The target is a DUF559 domain-containing protein from Bacillota.

Target sequence: MRLPHNSNNLAYVRSLRKNMTDAERKLWYEYLRPCPYKFTRQKSVGPYILDFYCASAQLAVEIDGSQHYEPQGQQQDVARTAYLQAFGIFVLRFSNRDVLLNLEGVAAEIERTILMRISK

Starting antibody Fv, numbered sequentially along each chain: VH: EVQLVESGGGLVQPGRSLRLSCTASGFFVWFRKMDWVRQAPGKGLEWVAEIKRDGDEDHTEYAESVKGRFTISRDDSKSIVYLQMNSLRTEDTALYYCTRMPGPTPSSTSPEGMNVWGKGTTVTVSS VL: DIQMTQSPSSVSASVGDRVTITCRASQSIDNFLNWYQQKPGKAPKLLIYKASSLKSGVPSRFSGSGSGTDFTLTISSLQPEDFASYFCQQDYTSPYTFGGGTKVEME

Folding the sequences together gives this model.
């Protein structure tokens, strides 16, 4: 009996379309989109694509699970962070669990970071 | 640091108006429920009004004693919550507190109480 | 409106005493009951939410219990800084009514 790898891959390939995960959708629609400080989705910075970016605070907000949908060619988090820091971009990372189960804590951290950075 | 600072209180005659302001630091007001609670001299606490985030059912709510006279609003970019108080009565005399309740989460329909309070601003309605 | 009946209205106690304050709702509010402490000239401070959840930074000598209509705040060993007024509040439905308060005074 053959394993249906192609049929399983077909389902996963369709899910790898450029759709947001549940956590990304929750964070975007419930908090980042209505936020008075403008966030952009899927912001390109050199070789990297940031999940969410606030230009006025130079702040990237990323959800760990979303990185699994990027193209092959592994990037170390350290190298990515160092590259972005060279442009003055600060990176906040949250797990899917943080966003889905503790959006208040996620929002509080984002807000603290924005307010600290724009007051400089 | 998370803070709430109220202003705009004062001595006014019955029938006049005042607008209270609550300036928030360290967080954004639009994402939370923000409330006004008052305390008459020597008395207990009385809830007055609440503003929730846009899109929530019953975006604003009022105590029956102030409905039609008071309006709660906010300026999200300035992180300020307002209480417009019209047709003031002597029984509106109180120390007015601004408070914060947590924003929505999977468990936030069970809020964690009024977890931040300002120092209050005094409104005295007297002829 | 849900009425919150708080008792006693005052209690005289000494440092080290166990103090119990009760709060009764006129209808079931499940566990949507908060406790606040207020010292003279100060704003209220949240101690306990959801009937029994201790807010971060509140000493463990404070505890809350109950569900439905009957709730209790307990201070297991009263400290000098605990002489204050205490208020319960339901946040089950608006208007979010408060109890009348309990003043804990030094004997």
């Amino acid at each position: 009996m053959r394993l249906p790898h192609n049929s399983n891959n077909l389902a996963y390939v369709r899910s790898l379309r450029k759709n947001m995960t549940d956590a990304e959708r929750k964070l975007w629609y419930e908090y980042l989109r209505p936020c008075p400080y403008k966030f952009t989705r899927q912001k390109s910075v050199g070789p990297y694509i940031l999940d969410f970016y606030c230009a006025s605070a130079q702040l990237a907000v990323e959800i760990d699970g979303s990185q699994h949908y990027e193209p092959q060619g592994q990037q170390q988090d350290v190298a990515r962070t160092a590259y972005l820091q060279a442009f003055g971009i600060f990176v906040l990372r949250f797990s899917n669990r943080d966003v889905l189960l503790n959006l208040e804590g996620v929002a509080a951290e984002i807000e603290r970071t924005i307010l600290m950075r724009i007051s400089k | 640091e998370v803070q709430l600072v109220e202003s705009g209180g004062g001595l006014v005659q019955p029938g006049r108006s005042l607008r209270l302001s609550c300036t928030a630091s360290g967080f954004f007001v639009w994402f939370r429920k923000m409330d006004w609670v008052r305390q008459a001299p020597g008395k207990g606490l009385e809830w007055v009004a609440e503003i929730k985030r846009d899109g929530d059912e019953d975006h604003t709510e009022y105590a029956e004693s102030v409905k039609g006279r008071f309006t709660i609003s906010r300026d999200d970019s300035k992180s300020i919550v307002y209480l417009q108080m019209n047709s003031l009565r002597t029984e509106d005399t109180a120390l007015y507190y601004c408070t914060r309740m947590p924003g929505p989460t999977p468990s936030s329909t069970s809020p964690e109480g009024m977890n931040v309070w300002g120092k209050g601003t005094t409104v005295t309605v007297s002829s | 409106d849900i009425q919150m009946t708080q008792s006693p209205s005052s209690v005289s106690a000494s440092v080290g005493d166990r103090v119990t304050i009760t709060c009764r709702a006129s209808q079931s509010i499940d566990n949507f009951l908060n406790w606040y402490q207020q010292k003279p000239g100060k704003a209220p401070k949240l101690l306990i939410y959801k009937a029994s959840s201790l807010k971060s930074g509140v000493p463990s000598r404070f505890s809350g219990s109950g569900s439905g209509t009957d709730f209790t705040l307990t201070i297991s060993s009263l400290q000098p800084e605990d002489f204050a007024s205490y208020f319960c509040q339901q946040d089950y439905t608006s208007p979010y009514t408060f109890g009348g308060g309990t003043k804990v005074e030094m004997e």

All structures and outcomes described here are computed predictions, and none has been measured.

## Variant 1: VH W30K+P106I

The binder carrying VH W30K+P106I is predicted to bind less well than the reference, here the starting design. In the reference, VH W30 in CDR-H1 lies against target Y31, P34, C35 and P36, while VH P106 in CDR-H3 rests on target L100 and L101. Lysine probably suits the first, largely nonpolar patch less well than a broad indole ring does. However, the variant has no reliable pose, and the two effects cannot be separated.

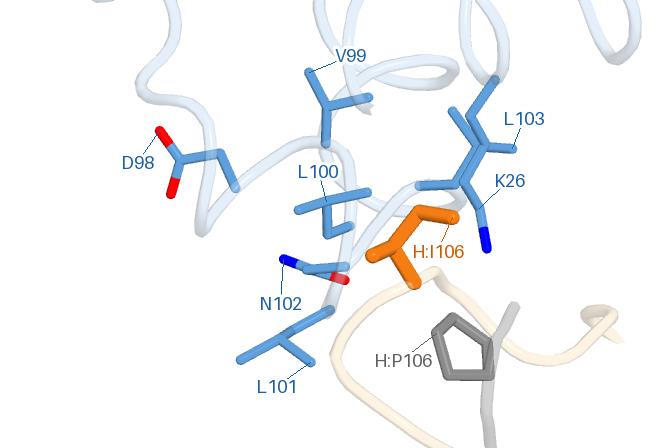
VH P106I overlaid on the reference pose, with the old side chain in gray, the new one in orange and target residues, including L100 and L101, in blue. Throughout, dashed lines are the polar contacts of just the one model drawn; some don't hold up in repeat predictions, and the text doesn't count them.

## Variant 2: VH W30F+M101P

VH W30F+M101P is expected to weaken binding. Phenylalanine keeps VH position 30 aromatic but offers less surface to target Y31 and the P34–P36 loop segment. VH M101 makes no stable target contact, although proline there could reshape CDR-H3. Either replacement may be responsible, and the new contacts are uncertain.

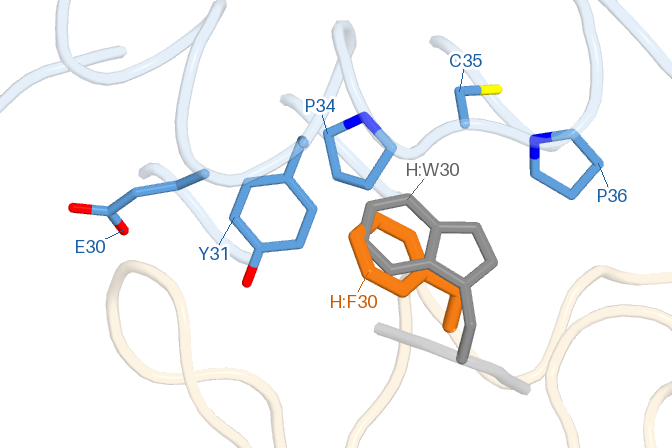
VH W30F beside target Y31, P34, C35 and P36.

## Variant 3: VH G26I+F28L

After VH G26I+F28L, the binder is predicted to hold the target more loosely than the reference does. In CDR-H1, VH G26 only grazes target L115, whereas VH F28 sits against target Y37, E111, I114 and L115 and makes a backbone hydrogen bond to E111. Leucine may fill this site less fully, and isoleucine may restrict a backbone that glycine leaves flexible. The variant is too poorly placed to distinguish these explanations.

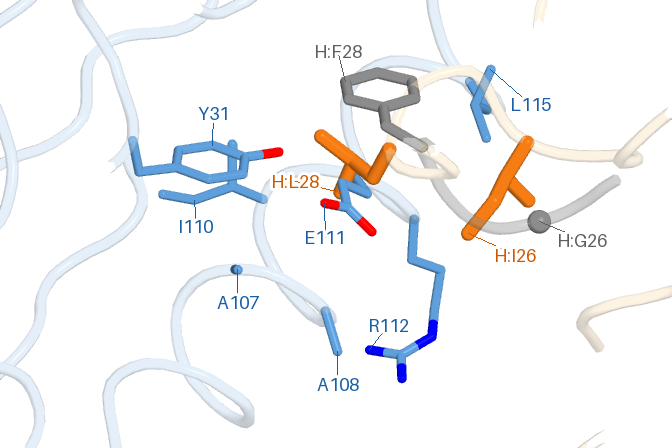
VH G26I+F28L overlaid on the reference pose, near target E111 and L115.

## Variant 4: VH R32Y+P102N

With VH R32Y+P102N, the binder underperforms the reference in predicted binding. VH R32 in CDR-H1 forms salt bridges with the helical target residues E104 and E111, which a neutral tyrosine cannot reproduce. VH P102 in CDR-H3 merely brushes target E104 but may stiffen its own loop. Lost charge pairing is a plausible cause, though it is not isolated and no dependable pose emerges.

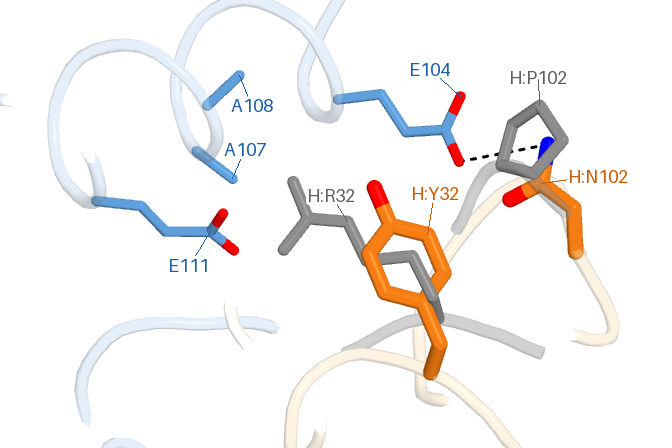
VH R32Y+P102N with target E104, A107, A108 and E111.

## Variant 5: VH W30V+R32H

VH W30V+R32H is expected to reduce affinity. Valine is probably too small to span the target surface from Y31 to P36 that tryptophan covers. Histidine, shorter than arginine and mostly neutral, is likely a poorer partner for target E104 and E111. Both inferences rest on the reference contacts, since the variant's are unresolved.

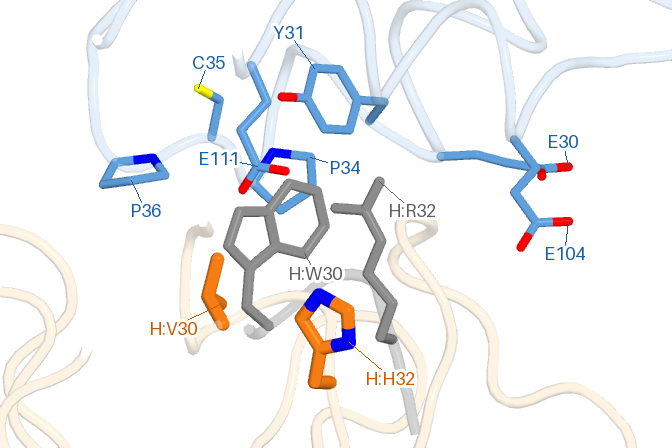
VH W30V+R32H with target Y31, P34, P36, E104 and E111.

## Variant 6: VH F28A

After VH F28A, the modelled hold on the target is looser than that of the reference. Alanine removes the ring that meets target Y37, E111, I114 and L115, and the binder's position becomes uncertain. Because alanine can still make backbone hydrogen bonds, this single replacement suggests that the phenyl ring itself matters.

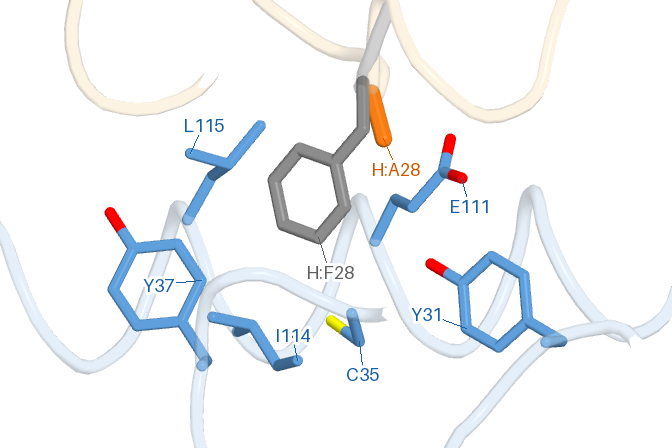
VH F28A overlaid on the reference pose, facing target Y37, E111, I114 and L115.

## Variant 7: VH W30L+F31L

The binder carrying VH W30L+F31L is predicted to fall short of the reference. Both original CDR-H1 rings contact target Y31, with VH W30 extending to target P34–P36 and VH F31 to target L103 and A107. The leucines cannot be located with confidence. Hydrophobicity alone appears insufficient for this pair, perhaps because flat rings fit better around the target tyrosine.

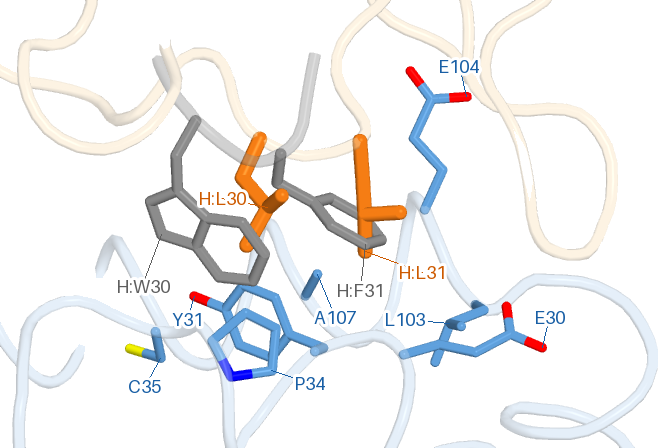
VH W30L+F31L near target Y31, P34, L103 and A107.

## Variant 8: VH G103R

VH G103R is expected to improve binding, and this variant becomes the reference. VH G103 in CDR-H3 makes a backbone hydrogen bond to target E104, whereas the arginine only skims that residue. VH P106 also loses its packing against target L101. These contacts do not explain the gain, although longer-range attraction to the glutamate or a less flexible loop might contribute.

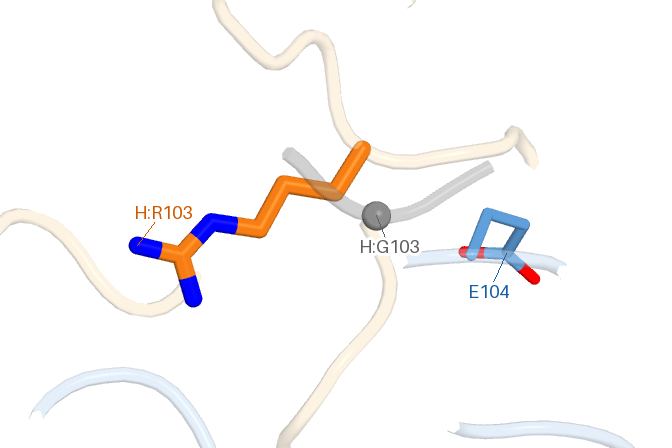
VH G103R beside target E104.

## Variant 9: VH F28Y+F31Y

After VH F28Y+F31Y, the binder is predicted to hold the target far more loosely than the reference does. In this reference, VH F28 contacts target C35 as well as Y37, E111, I114 and L115, and VH F31 lies on target Y31, L103 and A107. Each replacement adds a hydroxyl that may be crowded or lack a polar partner in these mostly nonpolar sites. No trustworthy pose is available to confirm this.

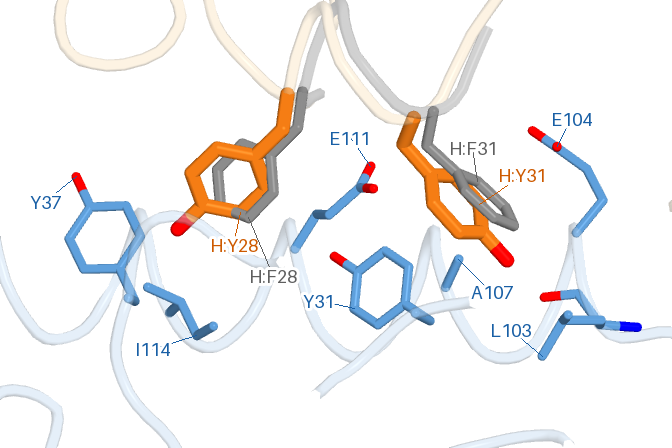
VH F28Y+F31Y overlaid on the reference pose, among target Y31, Y37, L103, A107 and I114.

## Variant 10: VH S110Y

With VH S110Y, the binder trails the reference in computed binding. VH S110 in CDR-H3 has no persistent target contact in the reference, and the tyrosine's placement is uncertain, so contacts offer no explanation. A bulky ring may disturb the shape of the loop.

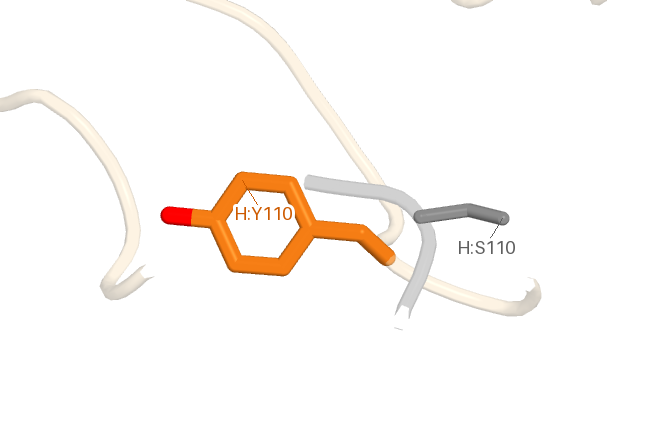
VH S110Y overlaid on the reference pose, with no target residue close enough to be drawn.

## Variant 11: VH F31Y

VH F31Y alone is expected to weaken binding. The new geometry is unresolved, but the site formed by target Y31, L103 and A107 appears to disfavor an added hydroxyl. The predicted loss is smaller than for VH F28Y+F31Y, which suggests that tyrosine at VH position 28 carries a further cost in that pair.

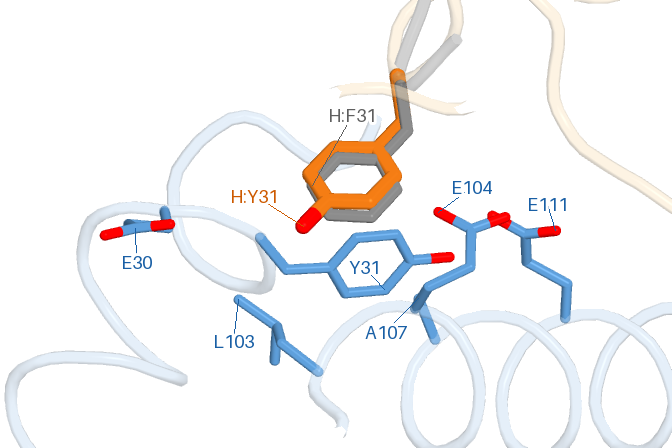
VH F31Y with target Y31, L103 and A107.

## Variant 12: VH G26W+S107Y

After VH G26W+S107Y, the predicted grip on the target is much weaker than that of the reference. Both original residues make only glancing contact, VH G26 with target L115 and VH S107 in CDR-H3 with target L100 and L101. Large rings may crowd these margins or distort the loops. The variant has no well-defined pose, and the loss cannot be assigned to either replacement.

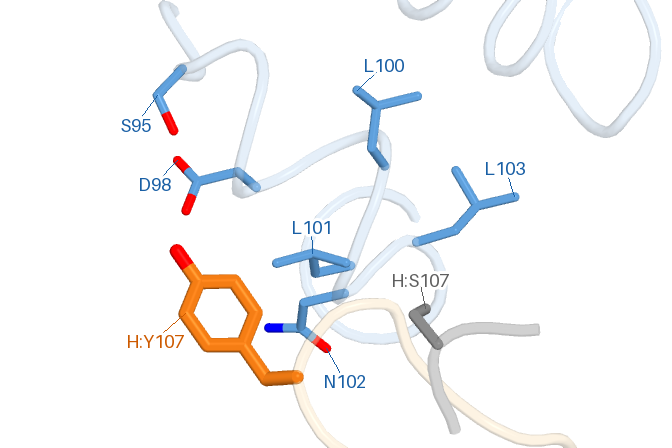
VH S107Y overlaid on the reference pose, near target L100, L101 and N102.

## Variant 13: VH T105D+S107I

The binder carrying VH T105D+S107I is predicted to far outperform the reference and takes its place, with VH G103R retained. VH T105 in CDR-H3 has no lasting target contact, but the aspartate forms a salt bridge with target K26, despite lying near the like charge of target E30. VH I107 packs against target L101, offering a nonpolar surface that serine lacks.

The adjoining residues also engage. VH S108 and the backbone of VH T109 form hydrogen bonds to the backbone of target L101, and VH S110 forms one to target N102. Charge pairing and packing may together seat the loop, but neither replacement can be credited alone.

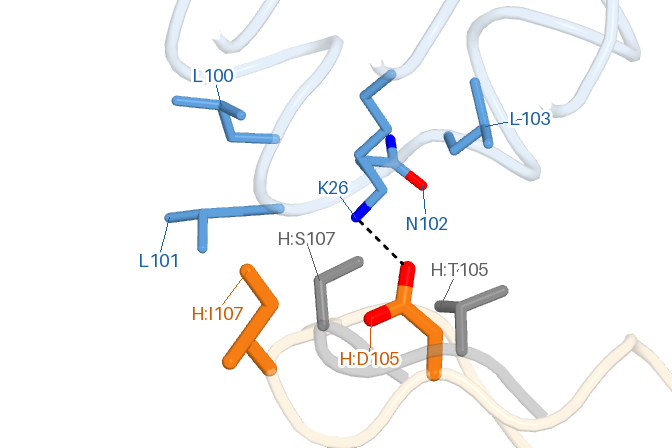
VH T105D+S107I with target K26, L100, L101 and N102.

## Variant 14: VH W30D

VH W30D is expected to weaken binding greatly. A small carboxylate replaces the indole that covers target Y31, P34, C35 and P36, and the complex is no longer reliably modelled. Lost packing and the cost of placing a charge on a nonpolar patch are likely causes. A need for a large ring would also fit the variants containing lysine, phenylalanine, valine or leucine here, although each of those carries a second replacement.

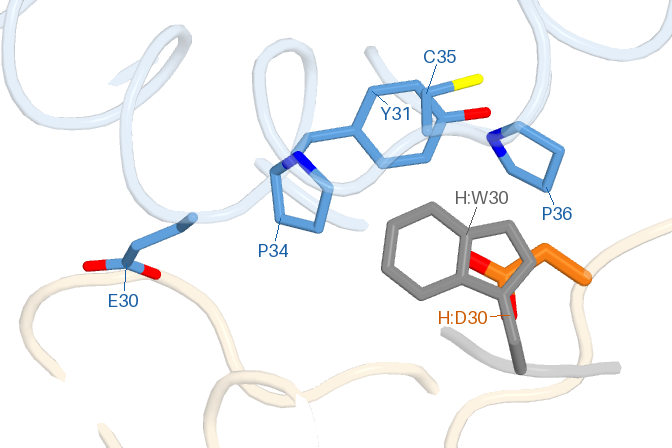
VH W30D overlaid on the reference pose, beside target E30, Y31, P34, C35 and P36.

## Variant 15: VH D105E

After VH D105E, the binder is predicted to hold the target far more loosely than the reference does. Glutamate keeps the salt bridge with target K26 and is no longer close to target E30. However, the pose shifts, and VH S108 loses its hydrogen bond to the backbone of target L101. The extra methylene may preserve the charge pair at the expense of the loop's fit.

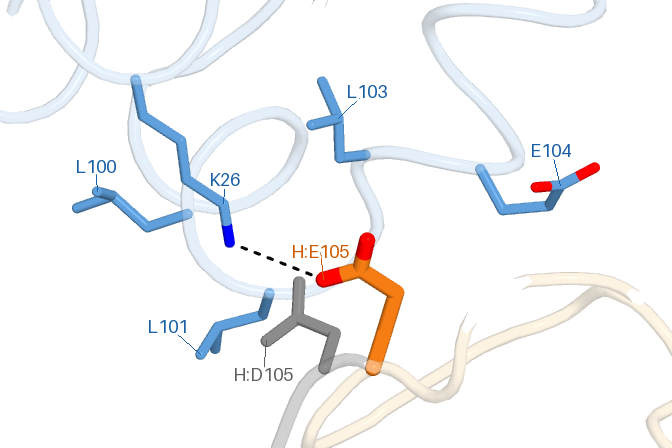
VH D105E with target K26, L100 and L101.

## Final design and target preferences

The best design overall is variant 13, which carries VH G103R+T105D+S107I and an unchanged VL. It is predicted to bind far better than the starting design, and its interface is modelled with moderate confidence.

Final sequence: VH: EVQLVESGGGLVQPGRSLRLSCTASGFFVWFRKMDWVRQAPGKGLEWVAEIKRDGDEDHTEYAESVKGRFTISRDDSKSIVYLQMNSLRTEDTALYYCTRMPRPDPISTSPEGMNVWGKGTTVTVSS VL: DIQMTQSPSSVSASVGDRVTITCRASQSIDNFLNWYQQKPGKAPKLLIYKASSLKSGVPSRFSGSGSGTDFTLTISSLQPEDFASYFCQQDYTSPYTFGGGTKVEME

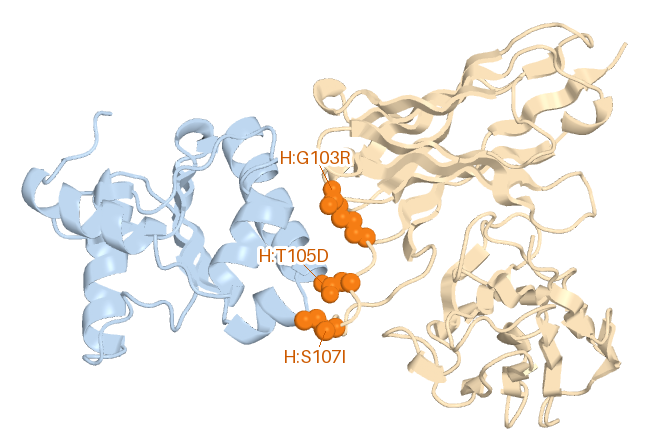
The whole final complex, with the target in pale blue, the binder in pale orange and the side chains of VH G103R+T105D+S107I as orange spheres.

The predictions favor an interface carried by CDR-H1 and CDR-H3. In CDR-H1, they favor phenylalanine at VH 28 against target Y37 and the helix bearing I114 and L115, tryptophan at VH 30 over target Y31 and P34–P36, and phenylalanine at VH 31 against target Y31, L103 and A107. Arginine at VH 32 complements target E104 and E111.

In CDR-H3, they favor a short acidic side chain at VH 105 for target K26, combined with a branched nonpolar one at VH 107 for target L101. Small polar residues at VH 108–110 supply hydrogen bonds to target L101 and N102. Arginine is preferred to glycine at VH 103, for reasons the contacts leave open.

The predictions disfavor variants that shrink the CDR-H1 aromatics or make them more polar, remove the charge at VH 32, or add bulk at VH 26 or 110, though much of this evidence comes from paired replacements. Even conservative changes are best avoided where the fit appears close, as with an added hydroxyl at VH 31 or an added methylene at VH 105.